User: The target is a phosphoribosyltransferase family protein from Polynucleobacter, and the binder is a nanobody.
Target sequence: MEYGSDSLEIQQSTLPKDARVLMIDDVLATGGTLIAADKLIRNAGFTVCGAITLLEIGALNGSAILNQHGILNKSVLIS
Starting nanobody sequence: EVQLVESGGGLVQPGGSLRLSCAASGSISRINVMAWYRQAPGKGRELVAGIILGTIIIYADSVKGRFTISRDNAKNTLYLQMNSLRPEDTAVYYCAFGLRLDLDPDEFDYWGQGTLVTVSS
Every structure and every outcome we discuss is computed; no experiment has checked any of them. Step one is the mutation Thr55Lys, in the binder's CDR2. It swaps a small polar side chain for a long, positively charged one. What happens?

Advisor: The modelled interface stays about as it was, so the starting design remains the incumbent. Neither version is placed on the target with any confidence, so no contact of residue 55 can be trusted, before or after. A lysine could in principle pair with acidic residues on the target, but without a reliable pose this result says little about that idea.

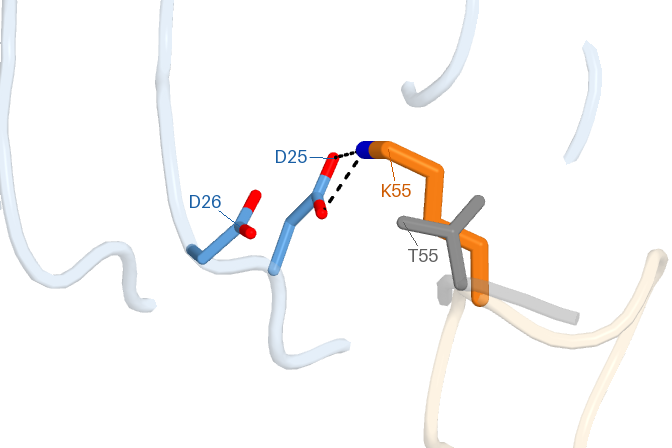
Close-up of Thr55Lys near the target's Asp25 and Asp26, with the old side chain in gray, the new one in orange and the target's residues in blue. The close-ups each come from a single predicted structure, whose polar contacts are dashed; the text counts only contacts that most of the models share.

User: Next is Ile57Leu, also in CDR2, made on the same starting design. The two side chains are equally greasy and equal in size, but branch differently. Does it matter?

Advisor: Not here: the modelled interface is essentially unchanged, and the incumbent stays. The binding pose is still uncertain with either residue, so there are no dependable contacts to compare. The result describes leucine in this particular background, where the model has not settled on a way to dock.

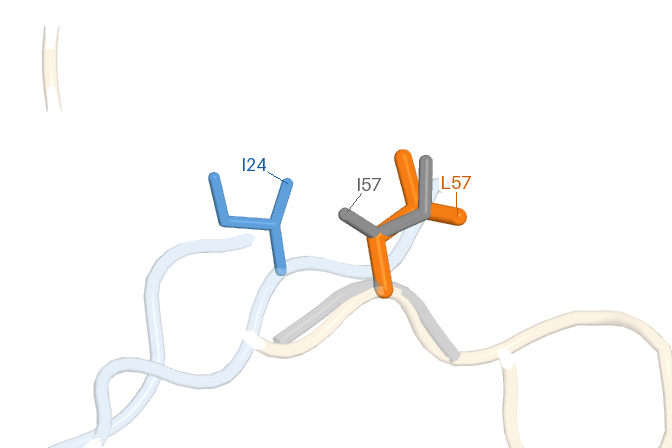
Close-up of Ile57Leu beside the target's Ile24.

User: The third step makes two mutations at once, Ile58Val in CDR2 and Leu103Trp in CDR3. One trims a side chain and the other puts in a large aromatic one. What do the predictions say?

Advisor: The modelled interface deteriorates, and the incumbent is kept. Neither the old nor the new residues have a trustworthy position against the target, so the contacts don't explain the decline. Because the mutations came together, neither the smaller valine nor the bulky tryptophan can be singled out for blame.

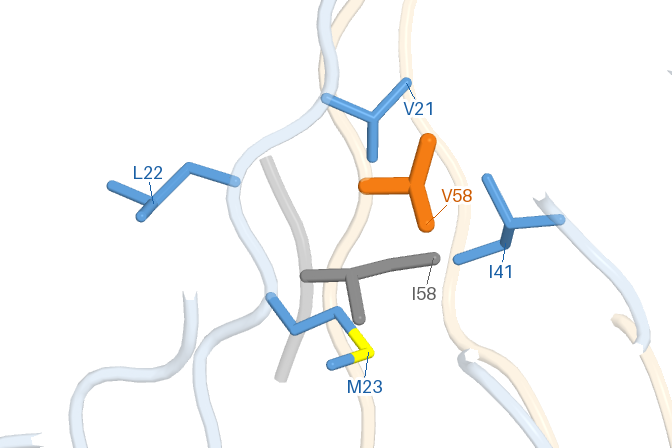
Close-up of Ile58Val, from the step that also carries Leu103Trp, with the target's Val21, Leu22, Met23 and Ile41.

User: Then another pair: Ile57Met in CDR2 and Asp104Glu in CDR3. Methionine is more flexible than isoleucine, while glutamate keeps aspartate's negative charge on a longer arm. Where does that leave the design?

Advisor: Where it was. The modelled interface holds level, and the incumbent does not change. Both positions lack a reliable pose before and after, so it is impossible to say whether the two mutations are each neutral or offset one another.

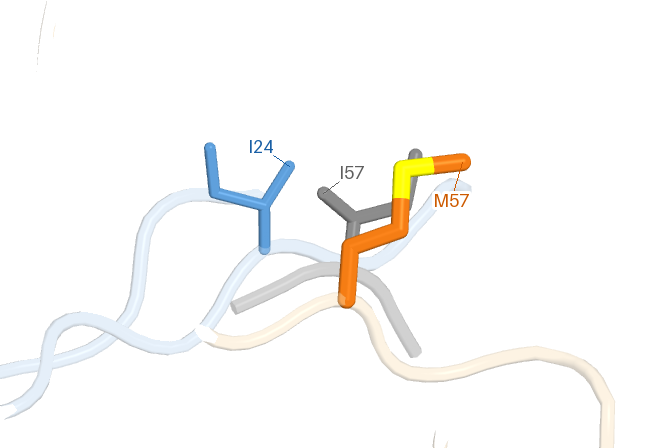
Close-up of Ile57Met, from the step that also carries Asp104Glu, with the target's Ile24.

User: Step five is a single mutation in CDR3, Leu101Gln, which replaces a greasy side chain with a polar one. How does it do?

Advisor: The modelled interface improves by a large margin, and the design with Gln101 becomes the incumbent. The nanobody now has a docked position worth reading. Gln101 itself makes only slight contact with the target's Leu40, so its own contacts don't account for so large a gain. One possibility is that a polar residue is simply better suited than leucine to a spot that is not buried against the target, but that is an inference.

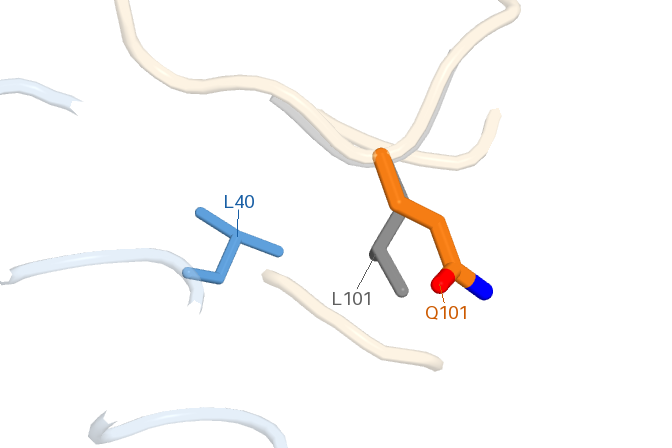
Close-up of Leu101Gln near the target's Leu40.

User: With Gln101 in place, the next mutation is Pro105Glu, further along CDR3. It trades a rigid, uncharged residue for a flexible, acidic one. Better or worse?

Advisor: Far worse: the modelled interface deteriorates sharply, and the incumbent stays. Pro105 has no lasting contact with the target in this incumbent, yet with Glu105 the confident pose disappears. The target's Lys17 lies nearby, so an acidic residue might have looked attractive. Opposite charges in the same neighbourhood are evidently not enough, and the contacts don't show why the loss is so large.

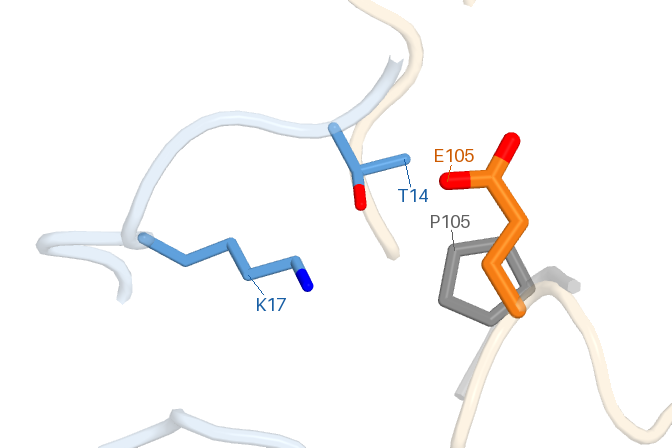
Close-up of Pro105Glu laid onto the earlier design's pose, with the target's Thr14 and Lys17.

User: Back to CDR2 for Ile56Leu. That keeps the same atoms in a different arrangement, since isoleucine branches right next to the backbone and leucine one carbon further out. Is that a small change?

Advisor: Not in its predicted effect. The modelled interface deteriorates greatly, and the incumbent is retained. Ile56 sits in a pocket formed by the target's Asp25, Thr33, Leu34 and Ala37, where a strand meets a helix. With Leu56 the pose is no longer reliable. Since the two side chains match in size and greasiness, shape is the likely culprit: the pocket seems to suit a side chain that branches close to the backbone.

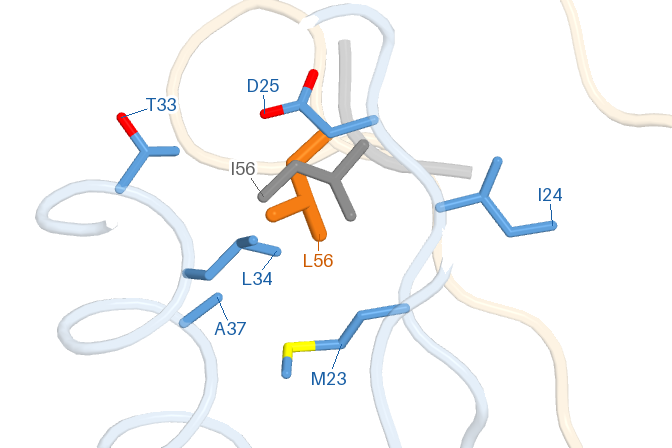
Close-up of Ile56Leu with the target's Met23, Ile24, Asp25, Thr33, Leu34 and Ala37.

User: Step eight combines Tyr59Ile, at the end of CDR2, with Leu103Ile in CDR3. An aromatic residue becomes aliphatic, and a leucine changes its branching. What is the result?

Advisor: The modelled interface improves, and the double mutant is the new incumbent. At position 59, the backbone hydrogen bond to the backbone of the target's Leu22 survives the change. The side chain's contact moves from the target's Ile24 to Leu22. In CDR3, Leu103 rested against the target's Leu40 and Ile41; Ile103 keeps both and adds Ala44 and Phe46. Nearby, the binder's Ile57 now touches the target's Ile24, while Ile58 trades Met23 for Ile41. The wider greasy contact of Ile103 may contribute, but the two mutations arrived together, so neither can claim the gain.

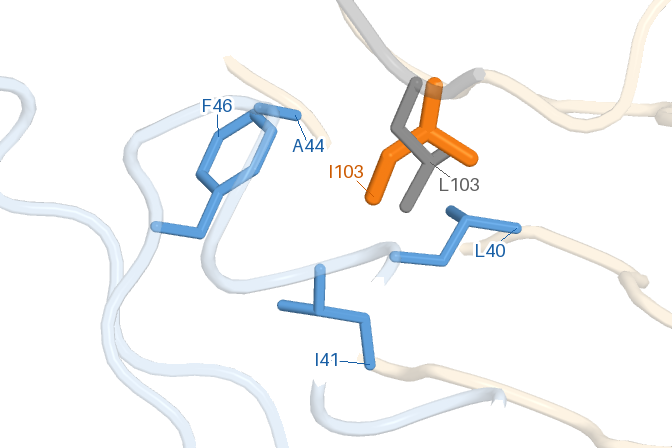
Close-up of Leu103Ile, from the step that also carries Tyr59Ile, with the target's Leu40, Ile41, Ala44 and Phe46.

User: On that incumbent comes Asp104Tyr in CDR3, an acidic side chain replaced by a large aromatic one. How does it fare?

Advisor: Badly: the modelled interface deteriorates by a wide margin, and the incumbent stands. Asp104 forms a salt bridge with the target's Lys17. Tyrosine carries no negative charge to replace it, and the confident pose is lost. Losing the charge pairing is a reasonable explanation, although tyrosine's bulk could also play a part.

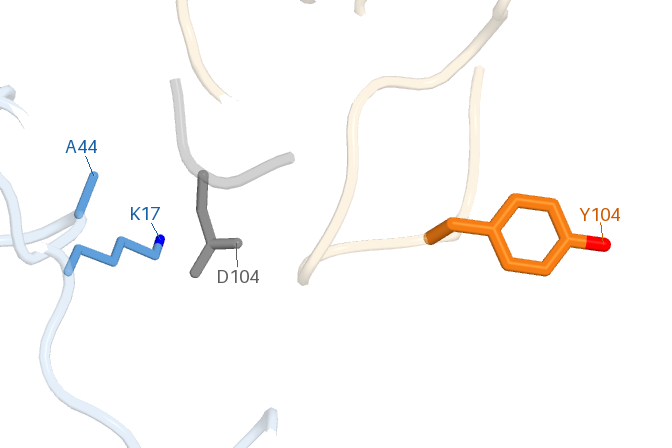
Close-up of Asp104Tyr laid onto the earlier design's pose, with the target's Lys17 and Ala44.

User: What about Asp104Ile at the same position? It is also uncharged, but smaller than tyrosine and not aromatic.

Advisor: The outcome is just as poor. The modelled interface is again far worse, and the incumbent is unchanged. Asp104's salt bridge with the target's Lys17 goes, and no reliable pose takes its place. Tyrosine and isoleucine differ in size and aromaticity but share the lack of a charge, which strengthens the inference that the negative charge is what matters here.

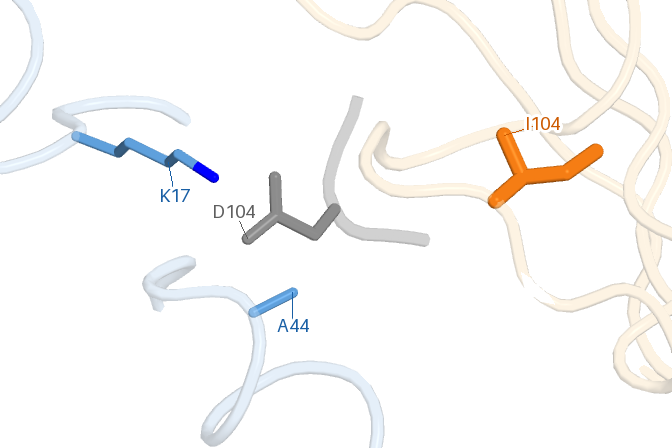
Close-up of Asp104Ile laid onto the earlier design's pose, with the target's Lys17 and Ala44.

User: Now Ile57Leu is tried again, this time on the incumbent carrying Gln101, Ile59 and Ile103. What does it do in this setting?

Advisor: The modelled interface improves, and the design with Leu57 becomes the incumbent. Residue 57 keeps its backbone hydrogen bond to the backbone of the target's Ile24, but the side chain no longer rests on Ile24. Two other contacts also drop out: the binder's Ile58 against the target's Ile41, and the salt bridge between the binder's Asp61 and the target's Arg20. Counting contacts would suggest a loss, so they don't explain the gain. The same mutation was neutral on the starting design, which shows how much a mutation's effect can depend on its background.

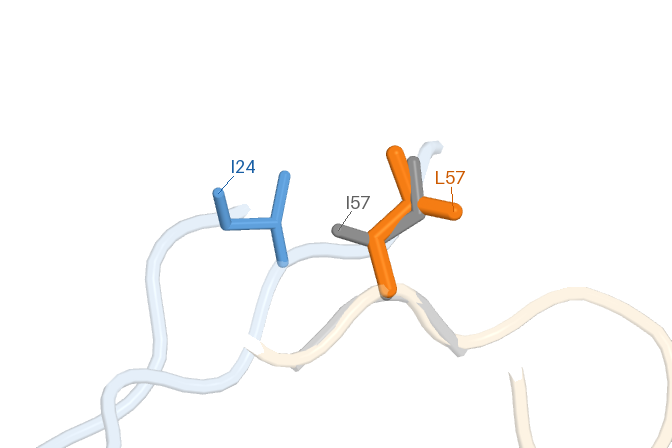
Close-up of Ile57Leu, made on the design with Gln101, Ile59 and Ile103, with the target's Ile24.

User: The following step pairs Ile58Met in CDR2 with Pro105Ala in CDR3. One brings in a longer, more flexible side chain, and the other a smaller one. What becomes of the interface?

Advisor: The modelled interface deteriorates severely, and the incumbent remains. Ile58 lies against the target's Val21, whereas Met58 reaches Ile41 instead. Pro105 rests on the target's Lys17, and Ala105 has no lasting contact. Other parts of CDR2 shift too: Leu53 loses the target's Thr33 and Ala37, Ile59 loses Leu22, and Ile56 picks up Met23. The lost greasy contacts fit the decline, but the pair cannot be separated, so neither mutation can be held responsible alone.

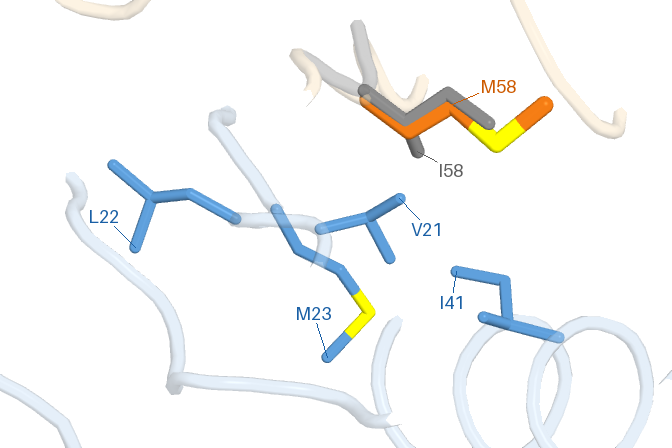
Close-up of Ile58Met, from the step that also carries Pro105Ala, with the target's Val21, Leu22, Met23 and Ile41.

User: Then Leu57Pro, in the middle of CDR2. Proline is still nonpolar, but its ring ties the side chain back to the backbone. Does the interface tolerate it?

Advisor: No, the modelled interface deteriorates drastically, and the incumbent keeps Leu57. That residue's steady contact is a backbone hydrogen bond to the backbone of the target's Ile24, and with Pro57 there is no dependable pose at all. Proline stiffens the backbone and limits its hydrogen bonding, so it is probably a poor choice where the binder's backbone itself does the holding.

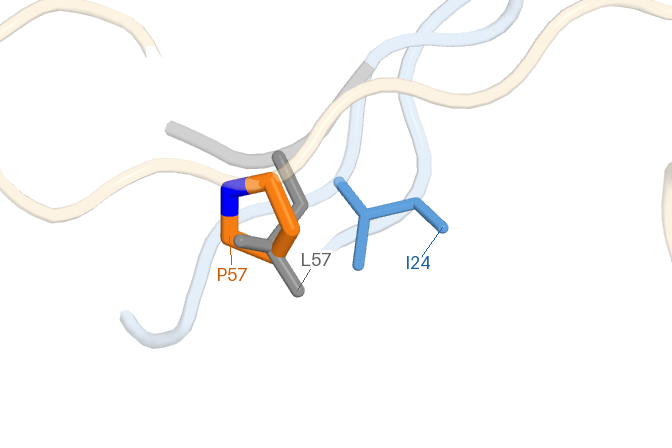
Close-up of Leu57Pro laid onto the earlier design's pose, with the target's Ile24.

User: Thr55Lys returns, now on the incumbent with its well-defined pose. Does the positive charge make a difference this time?

Advisor: It makes new contacts but no real difference to the outcome: the modelled interface is about level, and the incumbent stays. Thr55 only grazes the target's Ile24 and Asp25. Lys55 forms salt bridges with Asp25 and Asp26, as its charge would suggest. The predicted benefit may be cancelled by the cost of taking these charged groups out of water, though the contacts alone cannot confirm that.

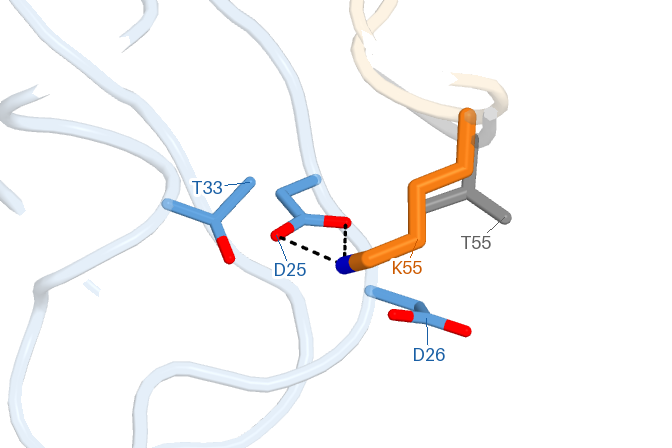
Close-up of Thr55Lys, made on the design with Leu57, with the target's Asp25, Asp26 and Thr33.

User: Next, Ile56Val in CDR2. Valine is one carbon smaller than isoleucine but also branches next to the backbone. What do the predictions show?

Advisor: The modelled interface neither gains nor loses noticeably, so the incumbent is kept. Ile56 fills the space between the target's Asp25, Thr33, Leu34 and Ala37, while the shorter Val56 keeps only Leu34 and Ala37. Valine being tolerated where leucine was not fits the idea that branching near the backbone counts for more here than the last carbon.

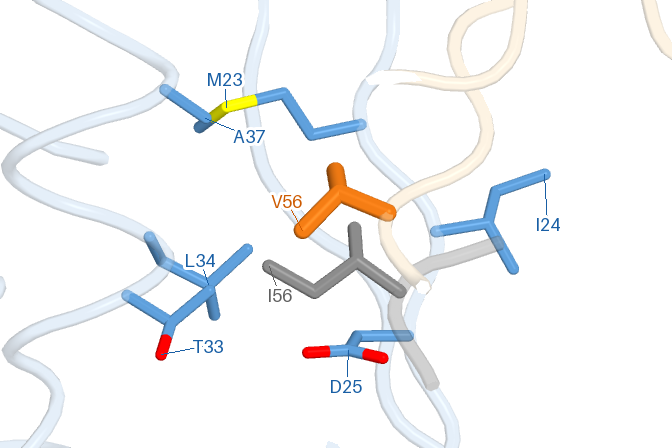
Close-up of Ile56Val with the target's Met23, Ile24, Asp25, Thr33, Leu34 and Ala37.

User: And if Ile56Val is combined with Arg100Gly in CDR3, which removes a long, charged side chain altogether?

Advisor: The modelled interface is again roughly unchanged, and the incumbent holds. Val56 touches the target's Met23, Leu34 and Ala37. Residue 100 has no lasting contact as either arginine or glycine, which may be why its removal costs little. Elsewhere, the binder's Asp61 gains a salt bridge with the target's Arg20, and Gln101 now rests on Leu40 while Ile103 lets go of it. These changes appear to balance out.

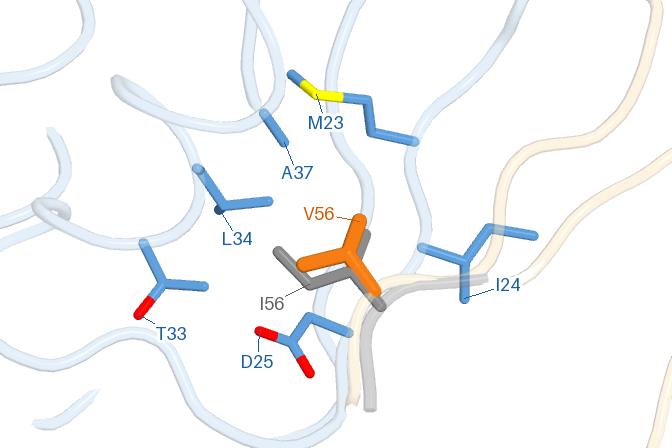
Close-up of Ile56Val, from the step that also carries Arg100Gly, with the target's Met23, Ile24, Asp25, Thr33, Leu34 and Ala37.

User: Which design finishes as the overall best, and what does it look like?

Advisor: It is the one that combines Leu101Gln, Tyr59Ile, Leu103Ile and Ile57Leu, and its modelled interface is far better than the starting design's.
Final nanobody sequence: EVQLVESGGGLVQPGGSLRLSCAASGSISRINVMAWYRQAPGKGRELVAGIILGTILIIADSVKGRFTISRDNAKNTLYLQMNSLRPEDTAVYYCAFGLRQDIDPDEFDYWGQGTLVTVSS

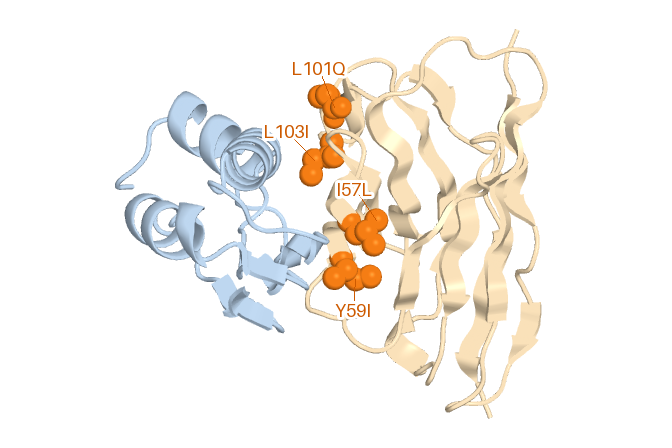
The whole final complex, with the target in pale blue, the nanobody in pale orange and the side chains that differ from the start as orange spheres.

User: So what does this target want from a binder?

Advisor: The predictions favor a greasy CDR2 laid across a strand and the neighbouring helix, with CDR3 covering the helix's far end. Isoleucine suits position 56, against the target's Asp25, Thr33, Leu34 and Ala37; valine is tolerated, but leucine is best avoided. The binder's Ile52 and Leu53 add greasy contact with the helix, chiefly Ala37, although neither was varied.

Positions 57 and 59 hold the strand through backbone hydrogen bonds to Ile24 and Leu22. Leucine is favored at 57 in the final background, and proline should be kept out. Isoleucine at 59 arrived with Leu103Ile, so its separate value is unknown. At 58, isoleucine is the safer choice, though valine and methionine were only tried alongside other mutations.

In CDR3, Ile103 covers Leu40, Ile41, Ala44 and Phe46, and a polar glutamine is strongly favored over leucine at 101. Position 104 seems to need a negative charge near Lys17, with some doubt, because that salt bridge is not among the final model's steady contacts. Proline is worth keeping at 105: glutamate was far worse, and alanine failed only in company. Finally, extra charge at position 55 finds partners, but offers no predicted gain.